# Mutating a nanobody against a DOT1 domain-containing protein

The target is a DOT1 domain-containing protein from Myxococcota: MDGKPVASAPGSRPGSPERPPADDSLQLRVRRARADIESGALRGDALLQFLLSVPTSERDGWVDALLGFDEPPPDIEDLPRGAVPYLPCGVDEILAMVAEVPLRRDDTFVDLGSGLGRVAILAHLLSGARAQGVEIQEPLVHRARACCAELALPLVSFVHANAADIELDGSVFFLYSPFNGEMLSAVLRRLEDVARRRPIVVCAVDFELHGVPWLRERKTPKVSLTLYDSCVPGVPLR

The starting nanobody, numbered sequentially along its chain: QVQLVETGGGLVQPGGSLRLSCTASGFTFGKHIITWYRQAPGKQRELVAVIASSGGRTNYTDSVRGRFTISRDNTKNMVYLQMNSLKPEDTAVYYCNVNFRNSWGQGTQVTVSS

Backbone model:
């Protein structure tokens, strides 16, 4: 029954506050931040400054607490990445992506392989852009939708689907998952169809796209993040 | 061409420590997730640890959590696996790999026996 005073390894359930100011401060800040997100007060630059006030090494855990994702999904052996321990996209990569695209309020942001929804939710909260996550695992979609309902985020949605099998539409597409082979090729073919109708940006974290003639690489100050602008003849550049 | 070369294995008593190294070439190392895998005799290869391209985020399979530490030096194109509190069940050939390519080196043998 120990509400461990130190904000240390057990991030899944901050214990009952006994004496430690850090645990009380964190819980209070998280509750306040959730209320401010629900009301619409903590968005855009305000949210950015708040996140920057959190030490870098704690930023991912703090966001997971904020979104209710501090109990990660169990490892699933049957997925293409099933043997890989869960490793979500880092908050700092998301901050860089929002800044470097730049992601604007009139964009439609699509996270391909959205998991619990960290990327799509933060992209919306930081930019105001409509956001959609596409996720093949139905339990993850349910948790992401519940988070959005609790935080009153009607412009963030999640689709239970294989990204290779649906029509895609949007202006900025995000890839963090290292799915490859036929699935990546199928996704790229669908994104090319979108690019033929409008300019798009493809964001890649922790991997690179090669041999895609309708994309032009754009480097960013964040080494882990590479952007790609579509360049299709007859379509204006973004 | 993509190359990943593992070193640092050896024979150690239970409770001991080893540090494995992986030298990578032939791709843009600093932009990719790197993983350590292991394969024990008669078993399938299993994932041990994963590290994001920046080195700031890591994760581990449950059986090694708290005992193993993955790290990387992007200026040297190297990934490391510090293995502490070694147990006989850690005996395996260890491999590093880049997740988007199915490129396997020879690996390095770790043997933990009393």
């Amino acid at each position: 029954m120990d509400g461990k005073p130190v904000a240390s390894a057990p991030g899944s359930r901050p214990g009952s506050p006994e004496r430690p100011p850090a645990d009380d401060s964190l819980q209070l800040r998280v509750r306040r931040a959730r209320a401010d997100i629900e009301s619409g007060a903590l968005r855009g630059d305000a949210l950015l400054q708040f996140l920057l006030s959190v030490p870098t090494s704690e930023r991912d855990g703090w966001v997971d607490a904020l979104l209710g994702f501090d109990e990660p999904p169990p490892d699933i052996e049957d997925l293409p990445r099933g043997a890989v321990p869960y490793l979500p996209c880092g908050v700092d990569e998301i901050l860089a992506m929002v800044a470097e695209v730049p992601l604007r309020r009139d964009d439609t942001f699509v996270d391909l392989g959205s998991g619990l929804g960290r990327v799509a939710i933060l992209a919306h909260l930081l930019s105001g852009a409509r956001a959609q996550g596409v996720e093949i695992q139905e339990p993850l979609v349910h948790r992401a939708r519940a988070c959005c309902a609790e935080l009153a985020l009607p412009l963030v949605s999640f689709v239970h689907a294989n990204a290779a099998d649906i029509e895609l539409d949007g202006s900025v597409f995000f890839l963090y998952s290292p799915f490859n082979g036929e699935m990546l090729s199928a996704v790229l073919r669908r994104l090319e169809d979108v690019a033929r109708r409008r300019p798009i940006v493809v964001c890649a974290v922790d991997f690179e796209l090669h041999g895609v003639p309708w994309l032009r690489e754009r480097k960013t100050p964040k080494v882990s993040l590479t952007l790609y602008d579509s360049c299709v003849p007859g379509v204006p550049l973004r | 061409q993509v190359q990943l070369v593992e070193t640092g294995g050896g024979l150690v008593q239970p409770g001991g420590s080893l540090r494995l190294s992986c030298t990578a070439s032939g791709f843009t190392f600093g932009k990719h997730i790197i993983t350590w895998y292991r394969q024990a005799p008669g078993k399938q290869r299993e994932l041990v640890a994963v590290i994001a391209s920046s080195g700031g985020r890591t994760n581990y399979t449950d059986s090694v959590r708290g005992r193993f530490t993955i790290s990387r030096d992007n200026t040297k194109n190297m990934v490391y696996l510090q293995m502490n509190s070694l147990k006989p069940e850690d005996t395996a050939v260890y491999y590093c790999n880049v997740n988007f390519r199915n490129s396997w080196g020879q690996g390095t043998q770790v043997t933990v026996s009393s």

Every structure and binding outcome here is a computed prediction, with no experimental measurement behind it.

## Arg57→Val

The binder's Arg57, in CDR2, hydrogen-bonds to the backbone of target Pro88. The bottom line on Arg57→Val is poorer predicted binding. Valine rests against target Leu87 and Pro88, and the binder repositions, its Lys31 trading a hydrogen bond to target Val223 for a salt bridge with Glu208. A short hydrocarbon probably cannot replace arginine's reach and polar tip. The starting design remains the template.

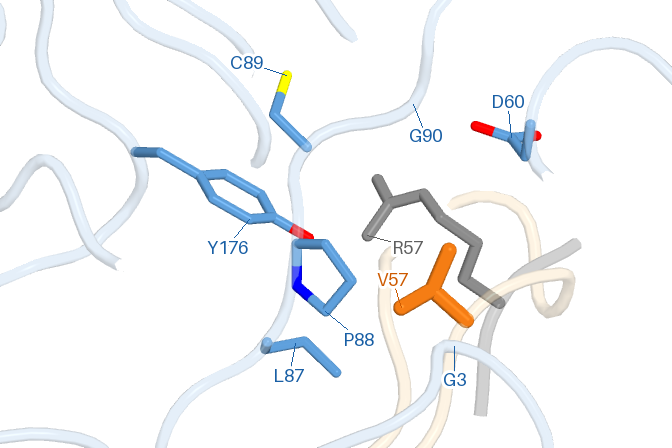
Arg57→Val near target Leu87 and Pro88, with the old side chain gray, the new one orange and target residues blue. These views use one predicted model apiece and draw its polar contacts as dashes; the text goes by what most predictions agree on, which may be fewer bonds.

## Ser53→Ala

Ser53, also in CDR2, lies against target Asp206 and hydrogen-bonds to it through both backbone and side chain. With alanine here, computed affinity increases over the template. The backbone bond survives, Ala53 also touches target Ser224, and the binder's Ile33 moves its side-chain contact from Asp206 to Leu87. The hydroxyl may not have been repaying the cost of shedding its water. Ala53 is carried forward.

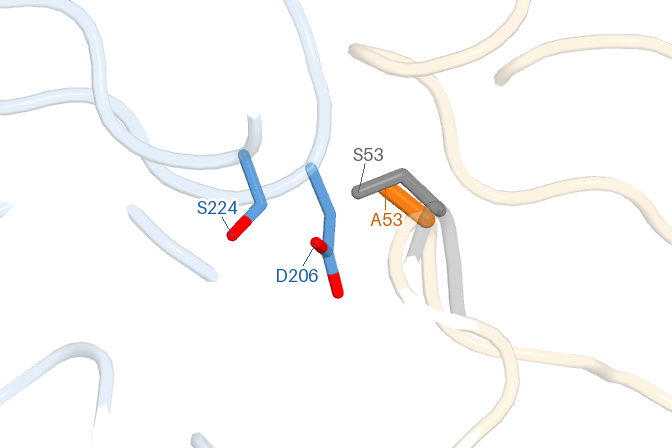
Ser53→Ala beside target Asp206 and Ser224.

## Ala52→Arg

Next door in CDR2, Ala52 only grazes target Leu87, Tyr176 and Asp206. Where Ala52→Arg is made, predicted affinity drops steeply. The new contacts look attractive: salt bridges to target Glu93 and Asp206, and a hydrogen bond to Tyr176. But CDR1 is disturbed, with Lys31 losing its bond to target Val223 and approaching the like-charged Lys219. I suspect that accommodating so large a residue costs more than the salt bridges return. Ala52 stays.

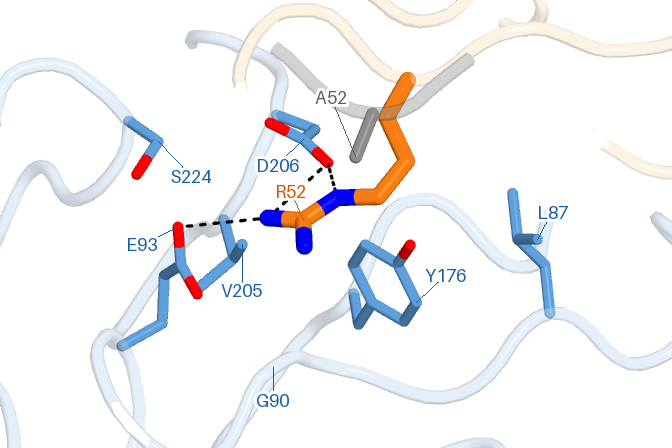
Ala52→Arg among target Leu87, Glu93, Tyr176 and Asp206.

## Ala52→Ser

This design adds only a hydroxyl to the same lightly engaged alanine. Modelled with the target, it seems no different as a binder. Serine brushes target Leu87 and Asp206 without forming a hydrogen bond, so it is presumably small enough to fit but has nothing to offer. The template is unchanged.

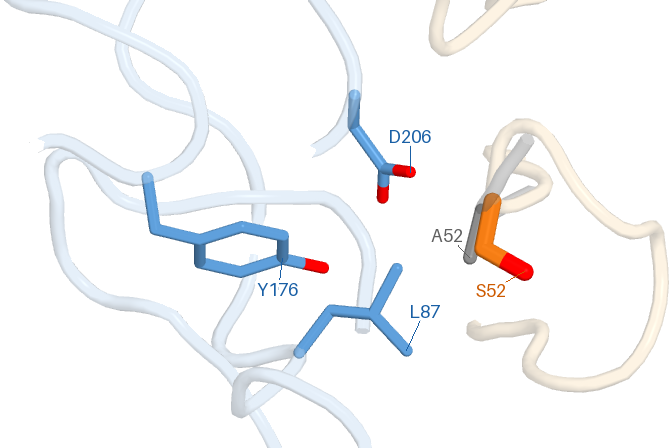
Ala52→Ser near target Leu87, Tyr176 and Asp206.

## Ile33→Ser/Asn59→Leu

Ile33, in CDR1, leans on target Leu87 and shares a backbone-to-backbone hydrogen bond with Asp206. Asn59, in CDR2, bonds to the backbone of target Tyr86. When both mutations go into the binder, predicted affinity falls sharply.

Ser33 keeps the backbone bond and adds one to target Ser177, while Leu59 meets Leu87 but cannot bond to Tyr86. Ala53 also loses touch with target Ser224. Lost hydrophobic bulk at 33, the lost polar anchor at 59, or both could be responsible. Neither mutation is kept.

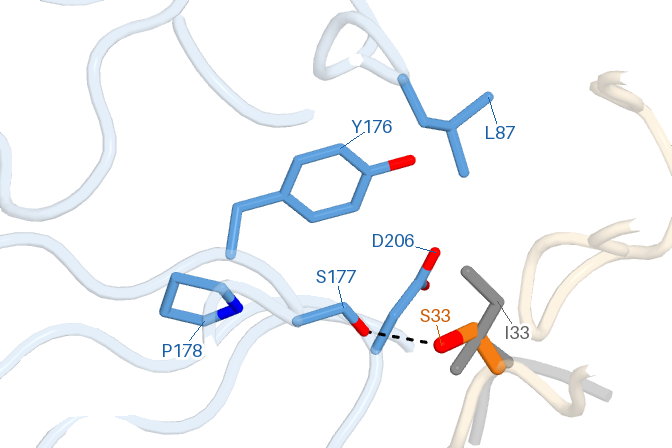
The Ile33→Ser mutation, with target Leu87, Ser177 and Asp206.

## Ile33→Leu

Here Ile33, with its Leu87 contact and backbone bond to Asp206, is replaced by its isomer. With Ile33→Leu, modelled binding improves. The backbone bond persists, and the side chain now lies against target Asp206 instead of Leu87, while Ala53 parts from Ser224. The contacts alone do not explain the gain, though moving the branch one carbon outward may fit the same bulk more comfortably. Leu33 joins the template.

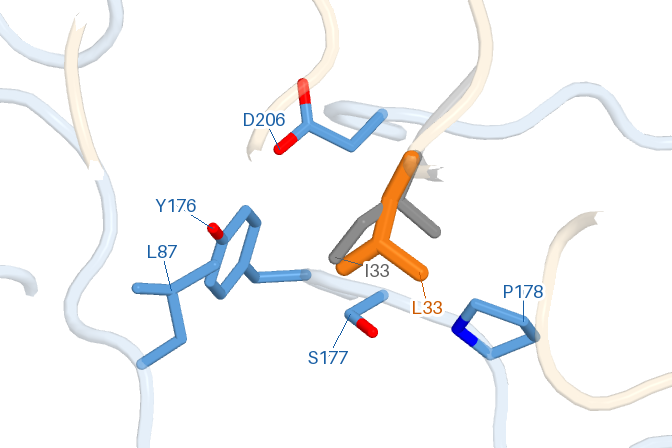
Ile33→Leu among target Leu87, Tyr176, Ser177, Pro178 and Asp206.

## Ala52→Ser, revisited

In the Leu33 template, Ala52 still only skims target Leu87, Tyr176 and Asp206. The verdict on serine is that predicted binding is essentially unaffected. The binder settles a little differently and Ala53 regains target Ser224, but Ser52 itself again finds no hydrogen-bond partner. The template keeps alanine.

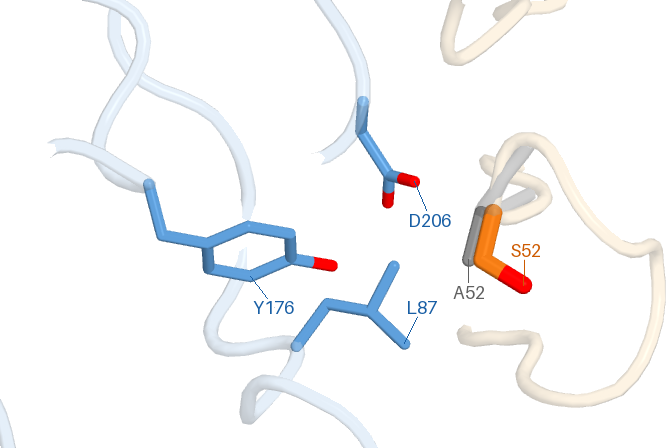
Ala52→Ser in the Leu33 template, near target Leu87, Tyr176 and Asp206.

## Ala52→Val/Asn99→Arg

This design enlarges both the marginal Ala52 and CDR3's Asn99, which touches target Pro178 and bonds to the backbone of Asp206. Computed affinity decreases relative to the template.

Val52 presses against target Leu87 and Asp206. Arg99 gives up asparagine's partners to bond with Ser177 and the Gly82 backbone, touching Val84 as well. The binder moves, and its Arg57 loses contact with target Gly90. Extra bulk at either site could be displacing it, and we cannot tell which. Both mutations are dropped.

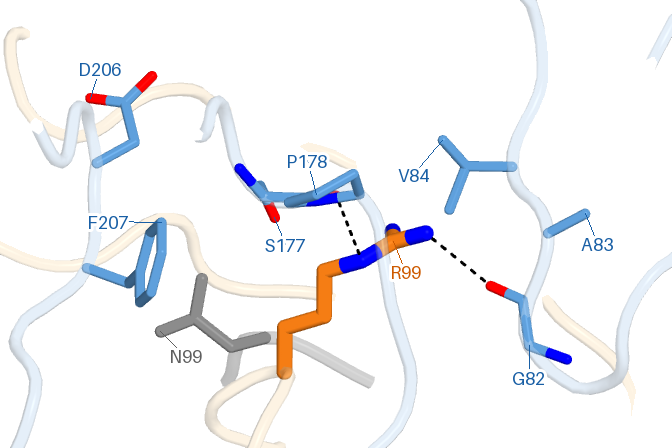
The Asn99→Arg mutation, with target Gly82, Val84, Ser177, Pro178 and Asp206.

## Thr58→Ile

Thr58, in CDR2, makes only glancing contact with target Leu87. Where isoleucine replaces it, predicted affinity is roughly preserved. Despite some movement of the binder, Ile58 hardly reaches Leu87 either, so the added hydrophobicity probably has nothing to work on. Thr58 stays.

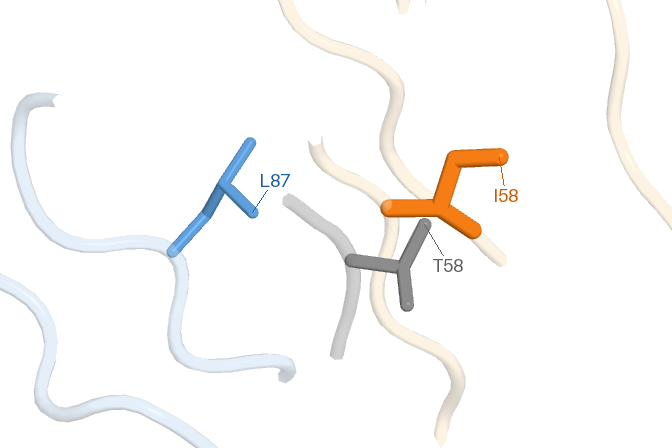
Thr58→Ile near target Leu87.

## Asn99→His

Now Asn99, which meets target Pro178 and the Asp206 backbone, changes alone. The histidine variant looks about as good a binder as the template in the model. The hydrogen bond disappears, the binder adjusts, and the ring lies against target Ser177 and Pro178. Either that bond is worth little or the ring contact compensates. The template retains Asn99.

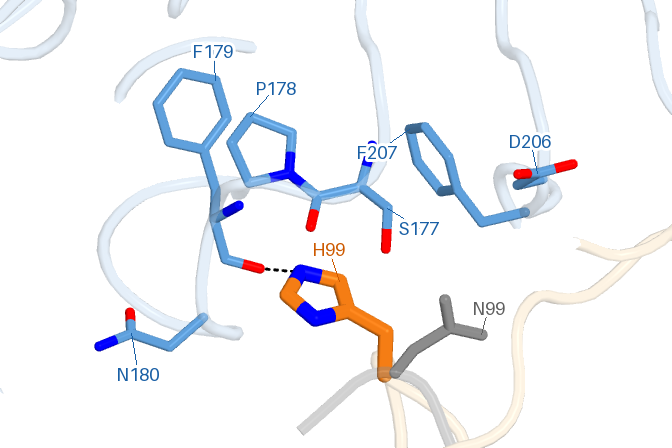
Asn99→His beside target Ser177, Pro178 and Asp206.

## Leu33→Ala

Leu33 meets target Asp206 with both its side chain and its backbone. When alanine takes its place, predicted affinity falls a long way. Ala33 still touches Asp206 and keeps the backbone bond, but the binder reseats, and its His32 bonds to the backbone of target Glu208 instead of the side chain.

Alanine likely leaves empty a space that leucine or isoleucine fills. That would also fit the earlier Ser33 design, although a second mutation clouds that case. Leu33 stays.

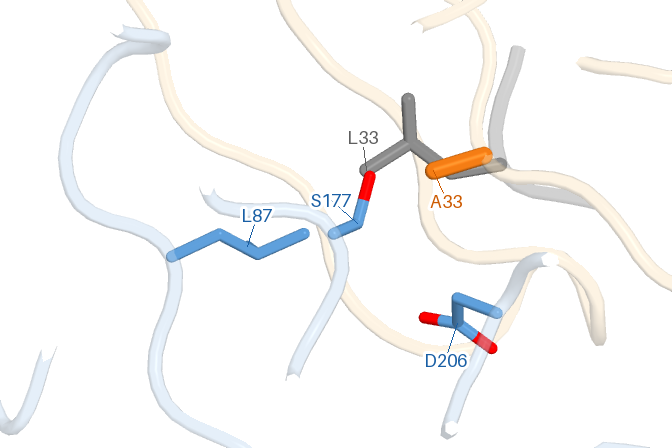
Leu33→Ala with target Leu87, Ser177 and Asp206.

## Ala53→Asn

Ala53 sits against target Asp206 and bonds to it through the backbone. With Ala53→Asn, predicted binding weakens greatly. The complex cannot be modelled reliably, so there are no new contacts to interpret. Since alanine also outperforms serine, my inference is that this spot is tight and unwelcoming to polar side chains. Alanine is retained.

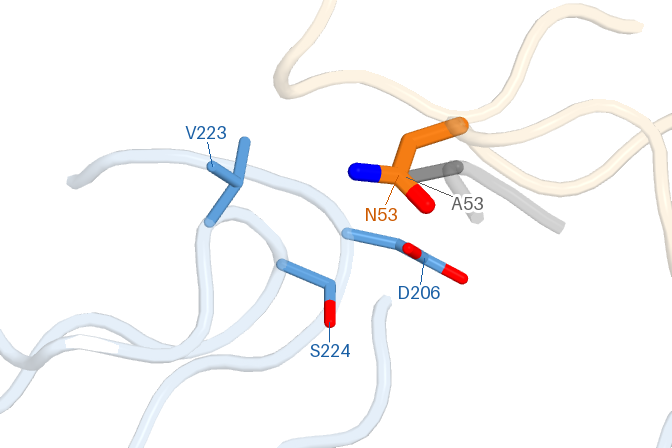
Ala53→Asn near target Asp206, Val223 and Ser224.

## Arg57→Tyr

In the current template, Arg57 runs past target Asp60, Leu87, Cys89 and Gly90. It hydrogen-bonds to Tyr176 and the Pro88 backbone, and forms salt bridges with Glu93 and Asp206. The upshot of Arg57→Tyr is poorer predicted binding.

Tyrosine covers much of the same loop and, with the binder displaced, bonds to target Asp60 and Arg118. It loses the salt bridges and both original hydrogen bonds, however. As with valine, surface contact seems a poor substitute for arginine's polar network. Arg57 stays.

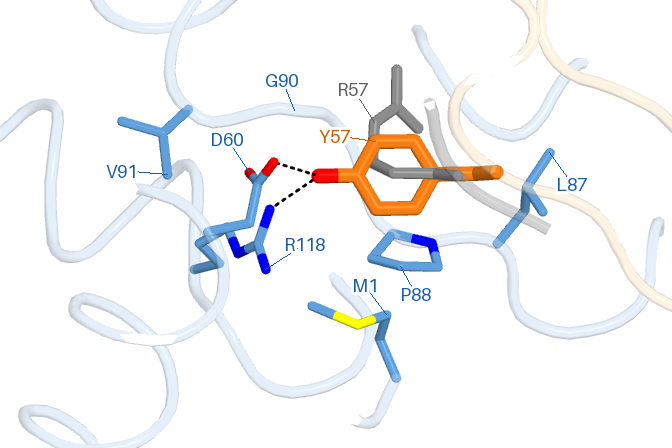
Arg57→Tyr among target Asp60, Leu87, Pro88, Gly90 and Arg118.

## Thr28→Phe/Arg57→Lys

Thr28, in CDR1, just brushes target Glu208, while Arg57 holds the network described above. For this pair, computed affinity is lower than the template's.

Phe28 reaches target Val223, but Lys57 reproduces none of arginine's bonds and ends up near the positively charged target Arg118. The binder moves, and His32 loses its bond to target Glu208. Arginine's branched guanidinium may matter beyond its charge, though Phe28 could share the blame. Neither is adopted.

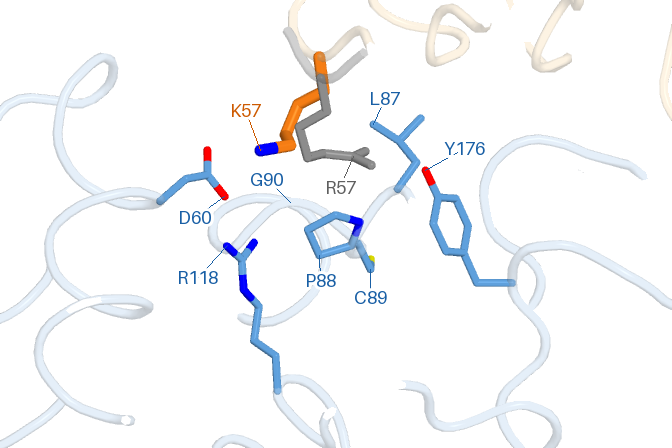
The Arg57→Lys mutation, with target Asp60, Pro88, Arg118 and Tyr176.

## Thr28→His/His32→Tyr

Both sites are in CDR1. Thr28 is at the fringe of target Glu208, whereas His32 lies against Phe207 and Glu208 and hydrogen-bonds to the latter. Where both mutations are made, predicted affinity climbs.

Tyr32 preserves those interactions and adds a hydrogen bond to target His210, while His28 only skims Glu208 and Val223. Tyrosine's longer reach is the more plausible explanation, but neither mutation is tested alone. Both enter the template.

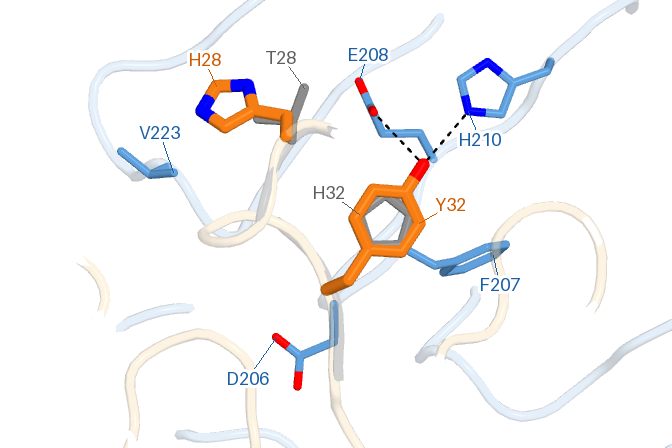
Thr28→His/His32→Tyr beside target Phe207, Glu208, His210 and Val223.

## The final design

The best design carries Thr28→His/His32→Tyr/Ile33→Leu/Ser53→Ala. It is predicted to bind far better than the starting nanobody, and its interface is modelled with confidence.

Its sequence is: QVQLVETGGGLVQPGGSLRLSCTASGFHFGKYLITWYRQAPGKQRELVAVIAASGGRTNYTDSVRGRFTISRDNTKNMVYLQMNSLKPEDTAVYYCNVNFRNSWGQGTQVTVSS

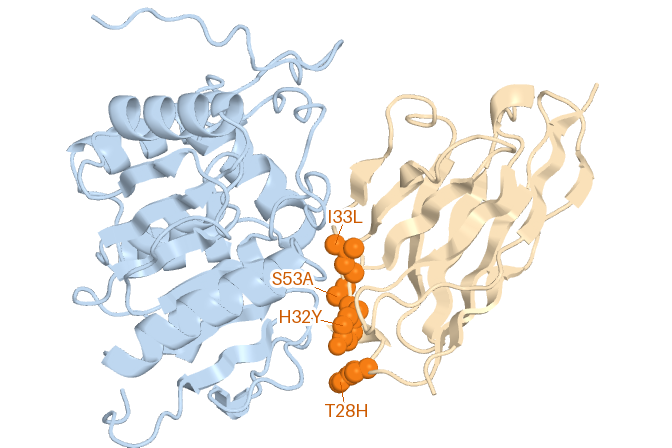
The final complex, with the target pale blue, the binder pale orange and the side chains that differ from the start as orange spheres.

## What this target wants

The predictions favor a close fit around the target loop from Asp206 to His210. The binder's residues 33 and 53 both hold Asp206 through their backbones, with a bulky aliphatic side chain preferred at 33, leucine over isoleucine, and alanine at 53. Tyrosine at 32, tested only alongside His28, spans Phe207, Glu208 and His210. Lys31 bonds to target Phe207, Val223 and Thr226, and Phe100 touches His210, though neither binder residue is ever varied.

Along the target's Pro85 to Gly90 loop, the models favor arginine at 57, which bonds to the Pro88 backbone and reaches on to Glu93 and Tyr176. The binder's Leu47 and Val50 supply hydrophobic contact with Pro85 and Leu87, and Asn59 bonds to the Tyr86 backbone. There appears to be some latitude for serine at 52, isoleucine at 58 and histidine at 99.

The predictions argue against shrinking residue 33, enlarging 53, replacing Arg57 or putting arginine at 52. On this surface, new salt bridges and hydrogen bonds seem to be worth little if the side chain that makes them disturbs the existing fit.